# Mutating a minibinder against a TerB family protein

The binder covers a mostly helical surface of its target, a TerB family tellurite resistance protein from Bacteroidota, where hydrophobic side chains lie among charged and polar ones. The binder has 67 residues and meets this surface mainly through the first of two helices.

Target sequence: MNFFNPIKEKMNEKLSLLKELIKLSRVDKEVRDEEYQFLVIIAKTLGISNQELDDIFKKYIEFTPPKLEPHRILQFQRLVLLANVDLELDKKELSHLKKAGFLLGLREEAINKVIQEMHNHERGLIPEKILIDIFKVFHN

Starting binder: MSEEFSDEDRKELRKINETFDLIFDIRDLIVQIRRIKKSGEDNEEEIKKLLSQIRSLFKEIAKVLKQ

Structure prediction before any mutation:
């Protein structure tokens, strides 16, 4: 268990988010040209340059979760939506999404509820009120 | 003991959803371009039209991120 203990203080939240997006998108260990174009779009949305994206592909970079739970939930929502962009949300991608939520330090019950809820919304676009209410129930 | 969502956090959640809705639109246009290229039909005019739409959606994403 080295993701959390050897990780020095959060240095760049944008880079940490992109690492998790890349890990999720590499379920089959292959990056096609079309998938790379989607990653470029997402990286640009997150303010990450093309050079930084290229550097990340060339080496492993460890994940650093945000300190505050609301920020971890924001991160999880990004991962949920990224998984839905692929058009092929299969059992392997669901398993990796659950693992990502666990590594973010979110409660398993809340993770499962979000995954259940995303199926009730087009494109997995869960409204912010519903997402917040899910985590309020499991965060007393 | 409780961690509360601030107004900034709620705004960020709405921005995340708005941004990804536009990313889904871009993804759909890219899939359409792939289908045209895979068909082998020379349809440069249609591909240019779709690329123009993608560029417009990138501008909308930039606008959302500046809010």
């Amino acid at each position: 268990m080295n993701f959390f203990n050897p990780i020095k203080e959060k240095m760049n939240e944008k880079l940490s988010l992109l690492k998790e997006l890349i890990k999720l998108s590499r379920v089959d260990k292959e990056v096609r040209d079309e998938e790379y174009q989607f990653l470029v779009i997402i990286a640009k949305t997150l303010g990450i340059s093309n050079q930084e994206l290229d550097d990340i592909f060339k080496k492993y970079i460890e994940f650093t979760p945000p300190k505050l739970e609301p920020h971890r939930i924001l991160q999880f929502q990004r991962l949920v939506l990224l998984a839905n962009v692929d058009l092929e949300l299969d059992k392997k991608e669901l398993s990796h999404l659950k693992k990502a939520g666990f590594l973010l330090g979110l409660r398993e019950e809340a993770i499962n509820k979000v995954i259940q809820e995303m199926h009730n919304h087009e494109r997995g676009l869960i409204p912010e009120k519903i997402l917040i209410d899910i985590f309020k129930v499991f965060h007393n | 003991m409780s961690e509360e969502f601030s107004d900034e956090d709620r705004k960020e959640l709405r921005k995340i959803n708005e941004t990804f809705d536009l990313i889904f639109d871009i993804r759909d246009l890219i899939v359409q371009i792939r289908r045209i290229k895979k068909s082998g039909e020379d349809n440069e005019e249609e591909i240019k039209k779709l690329l123009s739409q993608i560029r417009s959606l990138f501008k909308e994403i930039a606008k959302v991120l500046k809010q």

All structures and outcomes here are computational predictions, assessed at the interface rather than measured. Each design mutates the reference, meaning the best binder so far, and every mutated residue belongs to the binder.

## Leucine in place of Glu12, tyrosine in place of Leu13, glutamate in place of Arg34

Under these mutations, the interface is predicted to become much weaker, with no reliable pose. In the reference, Glu12 forms a salt bridge with target Arg78, and Leu13 nestles among target Leu74, Leu131 and Ile132. Lost charge pairing and crowding by tyrosine are both plausible causes.

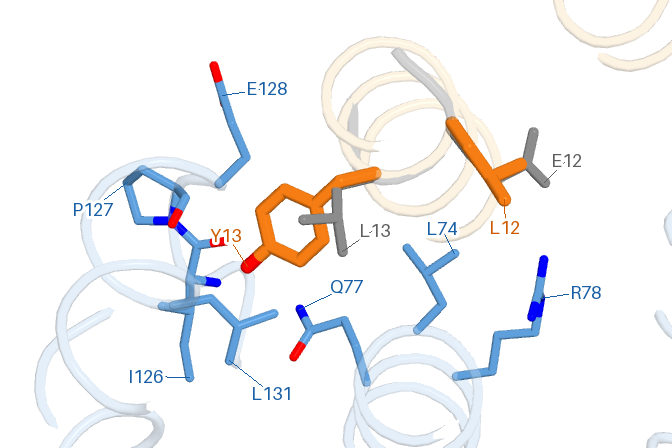
Tyr13 and Leu12 overlaid on the earlier pose near target Leu74, Arg78 and Leu131, with old side chains gray, new ones orange and target residues blue. Dashes in these pictures mark polar contacts in a single prediction; the discussion ignores those that don't recur across predictions.

## Histidine in place of Phe20, tyrosine in place of Ile23

This pair may lower the binder's predicted potency. Phe20 lies against target Leu81, Leu82 and Val85, whereas the more polar histidine turns toward target Arg123. Tyr23 leaves target Ile42 and Thr45 for Phe38, Leu82 and Val85. The pose shifts and binder Asn17 and Asp21 lose backbone hydrogen bonds, suggesting a poorer fit overall.

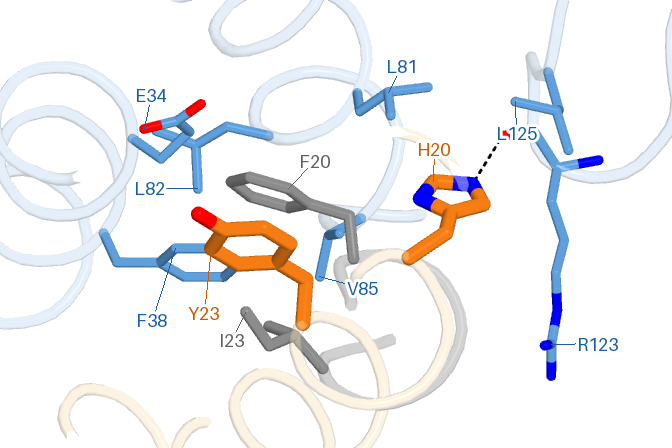
His20 and Tyr23 with target Phe38, Leu81, Leu82, Val85 and Arg123.

## Leucine in place of Arg27, histidine in place of Ile61

When these mutations enter the reference, predicted binding is greatly weakened and no dependable pose emerges. Arg27 rests on target Phe38, Val85 and Leu87 and hydrogen-bonds to the Val85 backbone, which a leucine side chain cannot do. Ile61, in the second helix, has no stable target contact, but histidine there could disturb the fold.

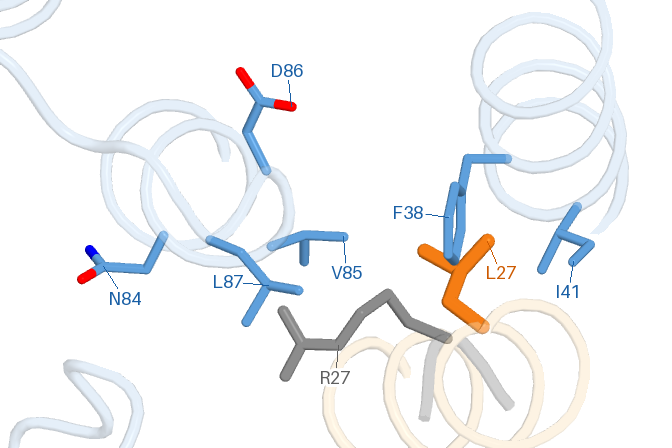
Leu27 overlaid on the earlier pose beside target Phe38, Val85 and Leu87.

## Threonine in place of Met1, lysine in place of Asp9

With these substitutions, the modelled interface becomes weaker. Lys9 keeps the hydrogen bond that aspartate makes to target His71, and Thr1 gives up only a glancing contact. The pose shifts and binder Glu3 leaves target His139, but the contacts offer no clear explanation.

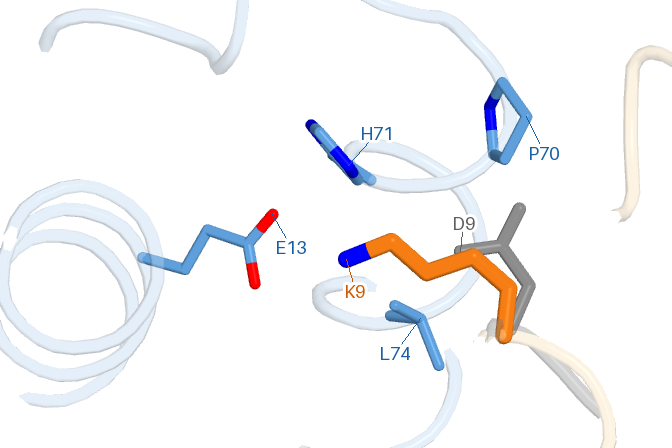
Lys9 near target Pro70, His71 and Leu74.

## Phenylalanine in place of Asp25, tyrosine in place of Ile61

These aromatic residues may leave the binder less potent, according to a prediction that yields no trustworthy pose. Phenylalanine cannot reproduce the salt bridge from Asp25 to target Arg123, and tyrosine may be too bulky at position 61.

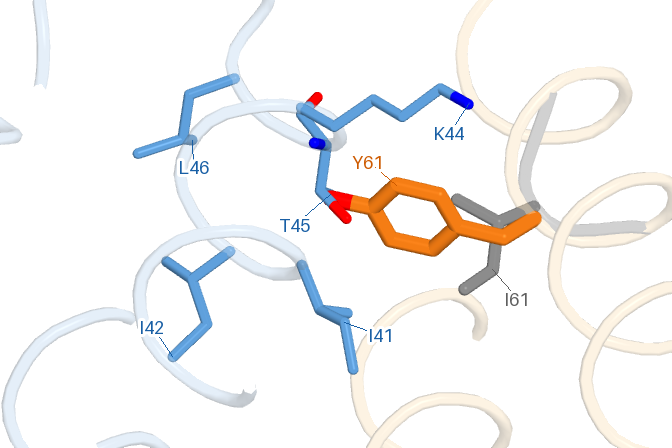
Tyr61 overlaid on the earlier pose near target Ile41, Lys44 and Thr45.

## Phenylalanine in place of Ile30, tyrosine in place of Leu51

When this pair is introduced, predicted binding improves. Ile30, in the first helix, touches only target Phe38, while the broader ring also reaches target Glu34 and Gln37. Position 51 makes no lasting target contact before or after. Wider packing may explain the gain, though neither mutation is tested alone. This design becomes the reference.

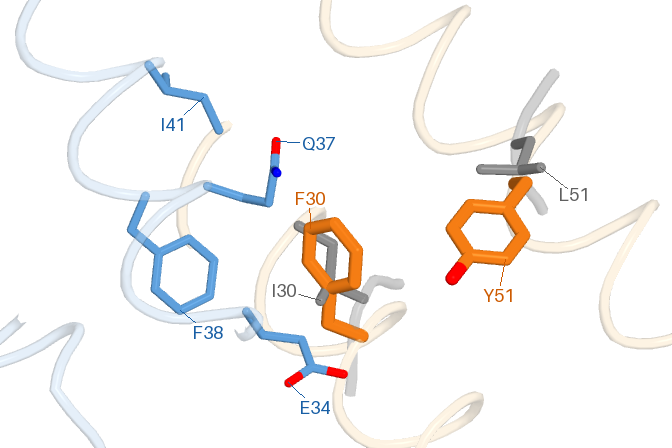
The design carrying Phe30 and Tyr51, near target Glu34, Gln37 and Phe38.

## Serine in place of Arg14, glutamate in place of Phe24, aspartate in place of Phe30

Under these mutations, the computed interface becomes far weaker and the pose is uncertain. Serine cannot preserve the salt bridge from Arg14 to target Glu128. Acids replace the rings that cover target Val85 and Phe38, probably at a cost, since burying charge is unfavorable.

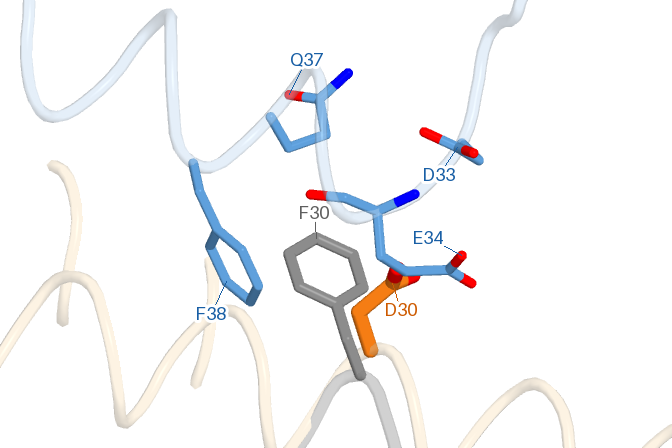
Asp30 overlaid on the earlier pose near target Glu34, Gln37 and Phe38.

## Lysine in place of Glu12, valine in place of Leu13

This combination may make the binder much less potent in the model. Lys12 still touches target Leu74 but loses the salt bridge to target Arg78. The shorter Val13 no longer reaches target Ile132, and the pose moves. Both designs altering this pair fare badly, so charge, shape or both may matter.

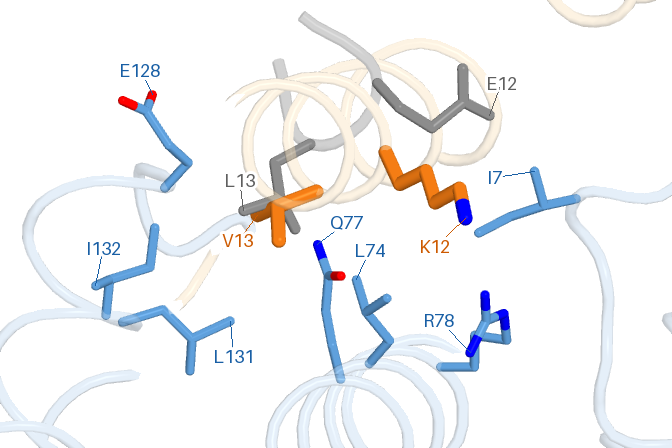
Val13 and Lys12 with target Leu74, Arg78, Leu131 and Ile132.

## Lysine in place of Arg14, leucine in place of Phe20

When these conservative mutations are made, predicted binding falls sharply, leaving no convincing pose. Lysine retains the charge that pairs with target Glu128, though with different geometry. Leucine may fill the patch at target Leu81, Leu82 and Val85 less fully. Together with the histidine design, this hints that position 20 needs both size and hydrophobicity.

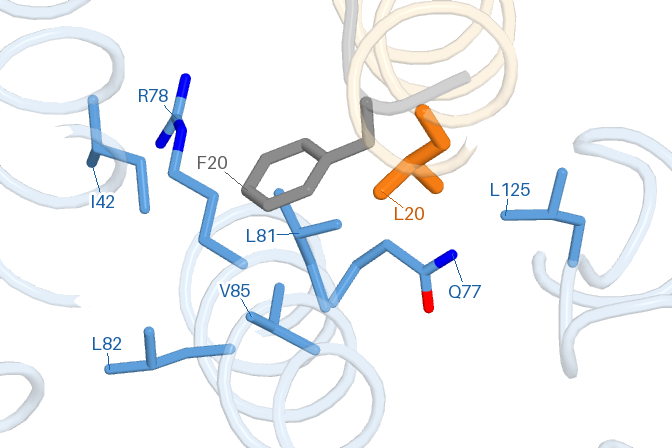
Leu20 near target Leu81, Leu82 and Val85.

## Glutamate in place of Met1, asparagine in place of Ser2, asparagine in place of Phe5

With this altered N-terminal loop, the interface is expected to become much weaker. Met1 and Ser2 only graze the target, but Phe5 sits against target Pro70, Ile73 and Ile132. Asn5 abandons that patch and merely brushes target Pro6 and Ile7, making lost hydrophobic packing the likeliest cause.

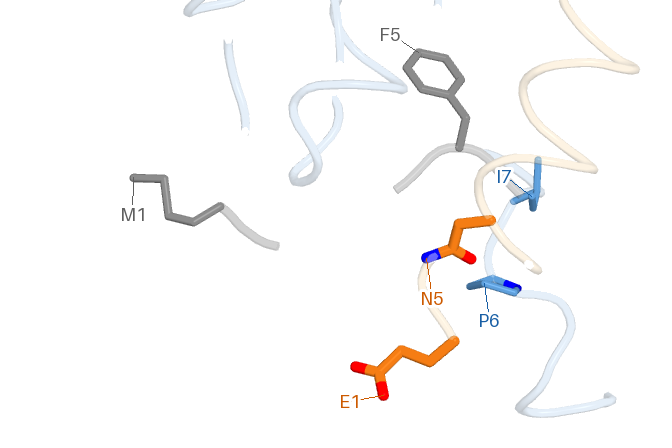
The Asn5 and Glu1 design near target Pro6 and Ile7, with the old binder overlaid on the new pose.

## Alanine in place of Asp9, phenylalanine in place of Arg34

These mutations may greatly reduce predicted potency, and the model settles on no clear pose. In the reference, Asp9 hydrogen-bonds to target His71 and binder Arg34 pairs with target Glu34. Neither nonpolar replacement can do the same, which may loosen both ends of the helix.

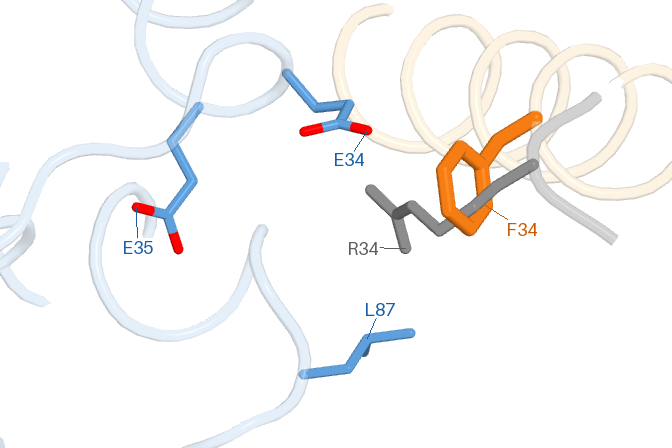
Binder Phe34 near target Glu34, Glu35 and Leu87.

## Tryptophan in place of Arg10, methionine in place of Ile16

When these are introduced, modelled binding is greatly weakened. Trp10 keeps contact with target Ile132 and adds Glu128, while Met16 trades target Leu74 for Gln77 and Leu81. Binder Asn17 loses its hydrogen bonds to target Gln77 and Ile126, so the new packing may come at a neighbor's expense.

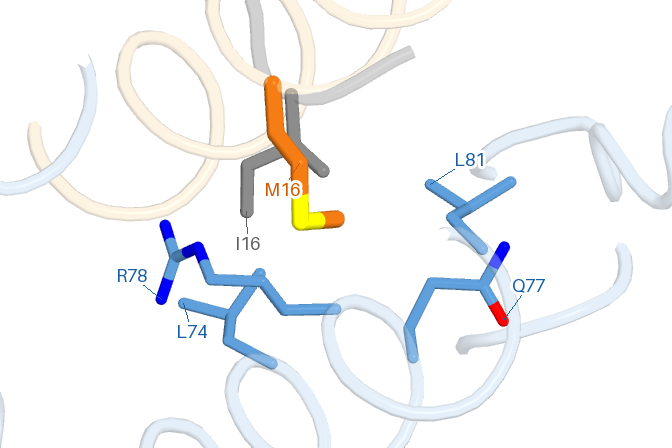
Met16 with target Leu74, Gln77, Arg78 and Leu81.

## Asparagine in place of Asp21, lysine in place of Arg27

Under this pair, the predicted interface becomes neither stronger nor weaker. Asn21 exchanges a salt bridge with target Arg123 for a hydrogen bond. Lys27 loses target Leu87 but still touches target Phe38 and bonds to the Val85 backbone. Preserved hydrogen bonding may explain the tolerance. The reference stays unchanged.

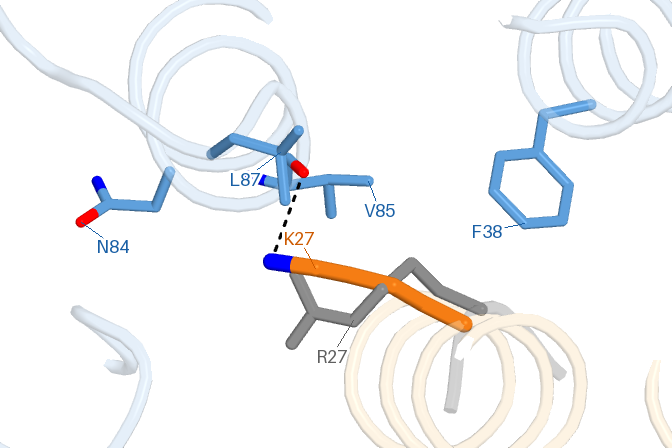
Lys27 beside target Phe38, Val85 and Leu87.

## Lysine in place of Arg27, phenylalanine in place of Ile61, valine in place of Leu65

This trio may render the binder less potent, the model suggests. Phe61 presses against target Ile41, Val65 moves there from target Thr45, and Lys27 loses target Phe38 and Leu87 as the pose shifts. Because the previous design tolerates lysine, suspicion falls on the second-helix mutations.

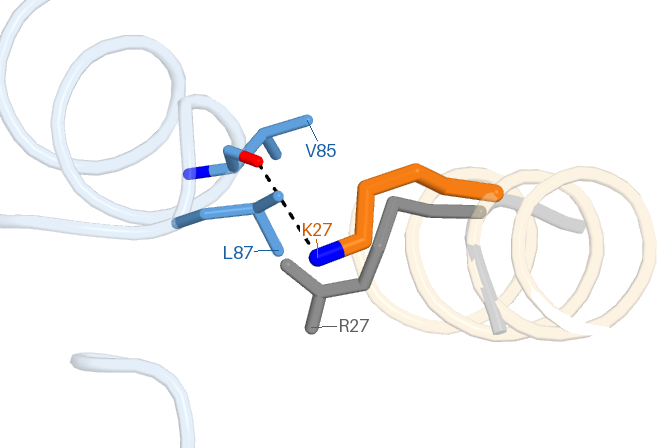
Lys27 near target Val85 and Leu87, with the old binder overlaid on the new pose.

## Aspartate in place of Glu3, leucine in place of Phe30

When these mutations are added, predicted binding is essentially unchanged. Asp3 loses contact with target Leu68, Glu69 and Pro70, and Leu30 only skims target Gln37. Relief of repulsion from target Glu69, or new packing of binder Phe58 on target Lys44, may compensate. Phe30 therefore seems dispensable here, though the reference keeps it.

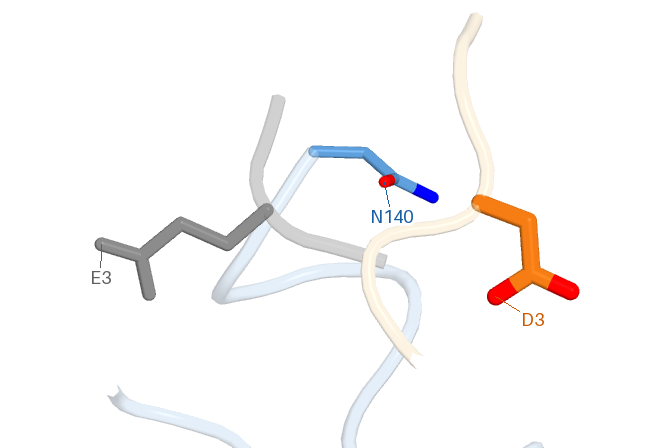
Asp3 with target Asn140, with the old binder overlaid on the new pose.

## Asparagine in place of Met1, phenylalanine in place of Glu4, arginine in place of Asn17

Under these mutations, the interface is predicted to become stronger. Glu4 hardly meets the target, whereas Phe4 lies against target Glu69, Ile73, Phe135, Lys136 and His139. Arg17 loses the hydrogen bond to target Gln77 but keeps the one to the Ile126 backbone, and Asn1 grazes target Lys136. Binder Arg10 also gains a salt bridge to target Glu128. The added ring is an appealing explanation, although nothing isolates it. All three mutations carry forward.

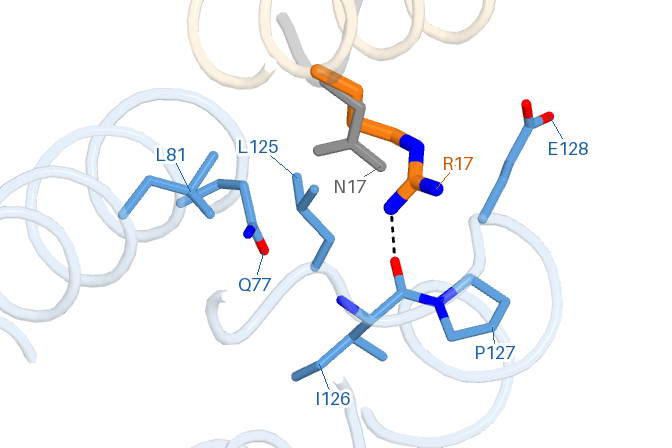
Arg17 with target Gln77, Leu125 and Ile126.

## Alanine in place of Asp21, glutamine in place of Lys59

This pair may raise predicted potency. Ala21 gives up the salt bridge to target Arg123 but keeps the hydrogen bond made through its own backbone. Position 59 stays off the target, and binder Phe5 gains contact with target Leu74. Like the asparagine design, this suggests that position 21 needs no charge, perhaps because binder Asp25 and Asp28 already engage that arginine. Alanine also favors helices, but the contacts leave the gain largely unexplained. Both mutations are kept.

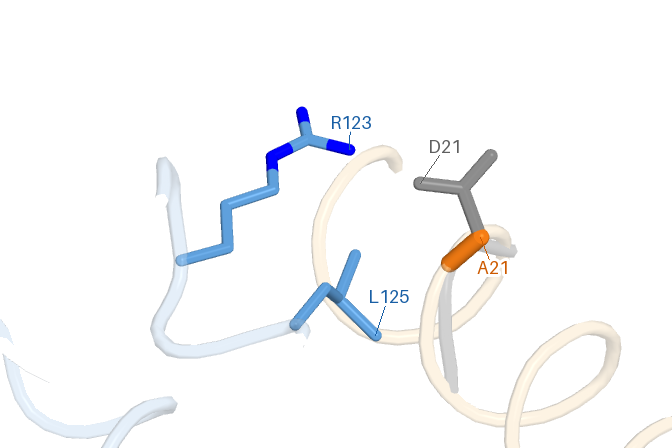
Ala21 beside target Arg123 and Leu125.

## The resulting binder

This last design is the best overall, with a confidently modelled interface and far better predicted binding than the start. Its new residues are Asn1, Phe4, Arg17, Ala21, Phe30, Tyr51 and Gln59.

Final binder: NSEFFSDEDRKELRKIRETFALIFDIRDLFVQIRRIKKSGEDNEEEIKKLYSQIRSLFQEIAKVLKQ

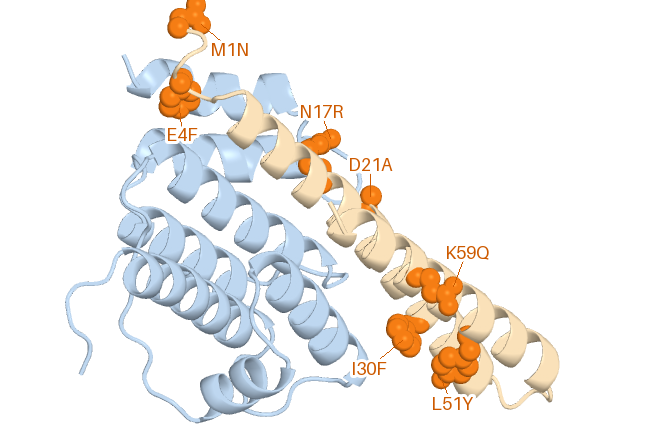
The final complex, with the target pale blue, the binder pale orange and side chains differing from the start as orange spheres.

## What this target wants

The predictions favor hydrophobic coverage along the N-terminal loop and first helix. Binder Phe4 and Phe5 cover the area around target Ile73 and Ile132, Leu13 and Ile16 meet target Leu74, and Phe20, Ile23 and Phe24 surround target Val85.

They also favor complementary polar groups: binder Asp9 toward target His71, Glu12 toward target Arg78, Arg10 and Arg14 toward target Glu128, Asp25 and Asp28 toward target Arg123, and Arg34 toward target Glu34. Position 27 suits a long hydrogen-bond donor that reaches the target's Val85 backbone, while position 21 can be small and neutral.

The models discourage polar replacements for Phe5, Phe20 or Phe24, resizing Leu13 or Phe20, reversing the paired charges, and placing rings at position 61. Since every design combines mutations, each preference remains an inference.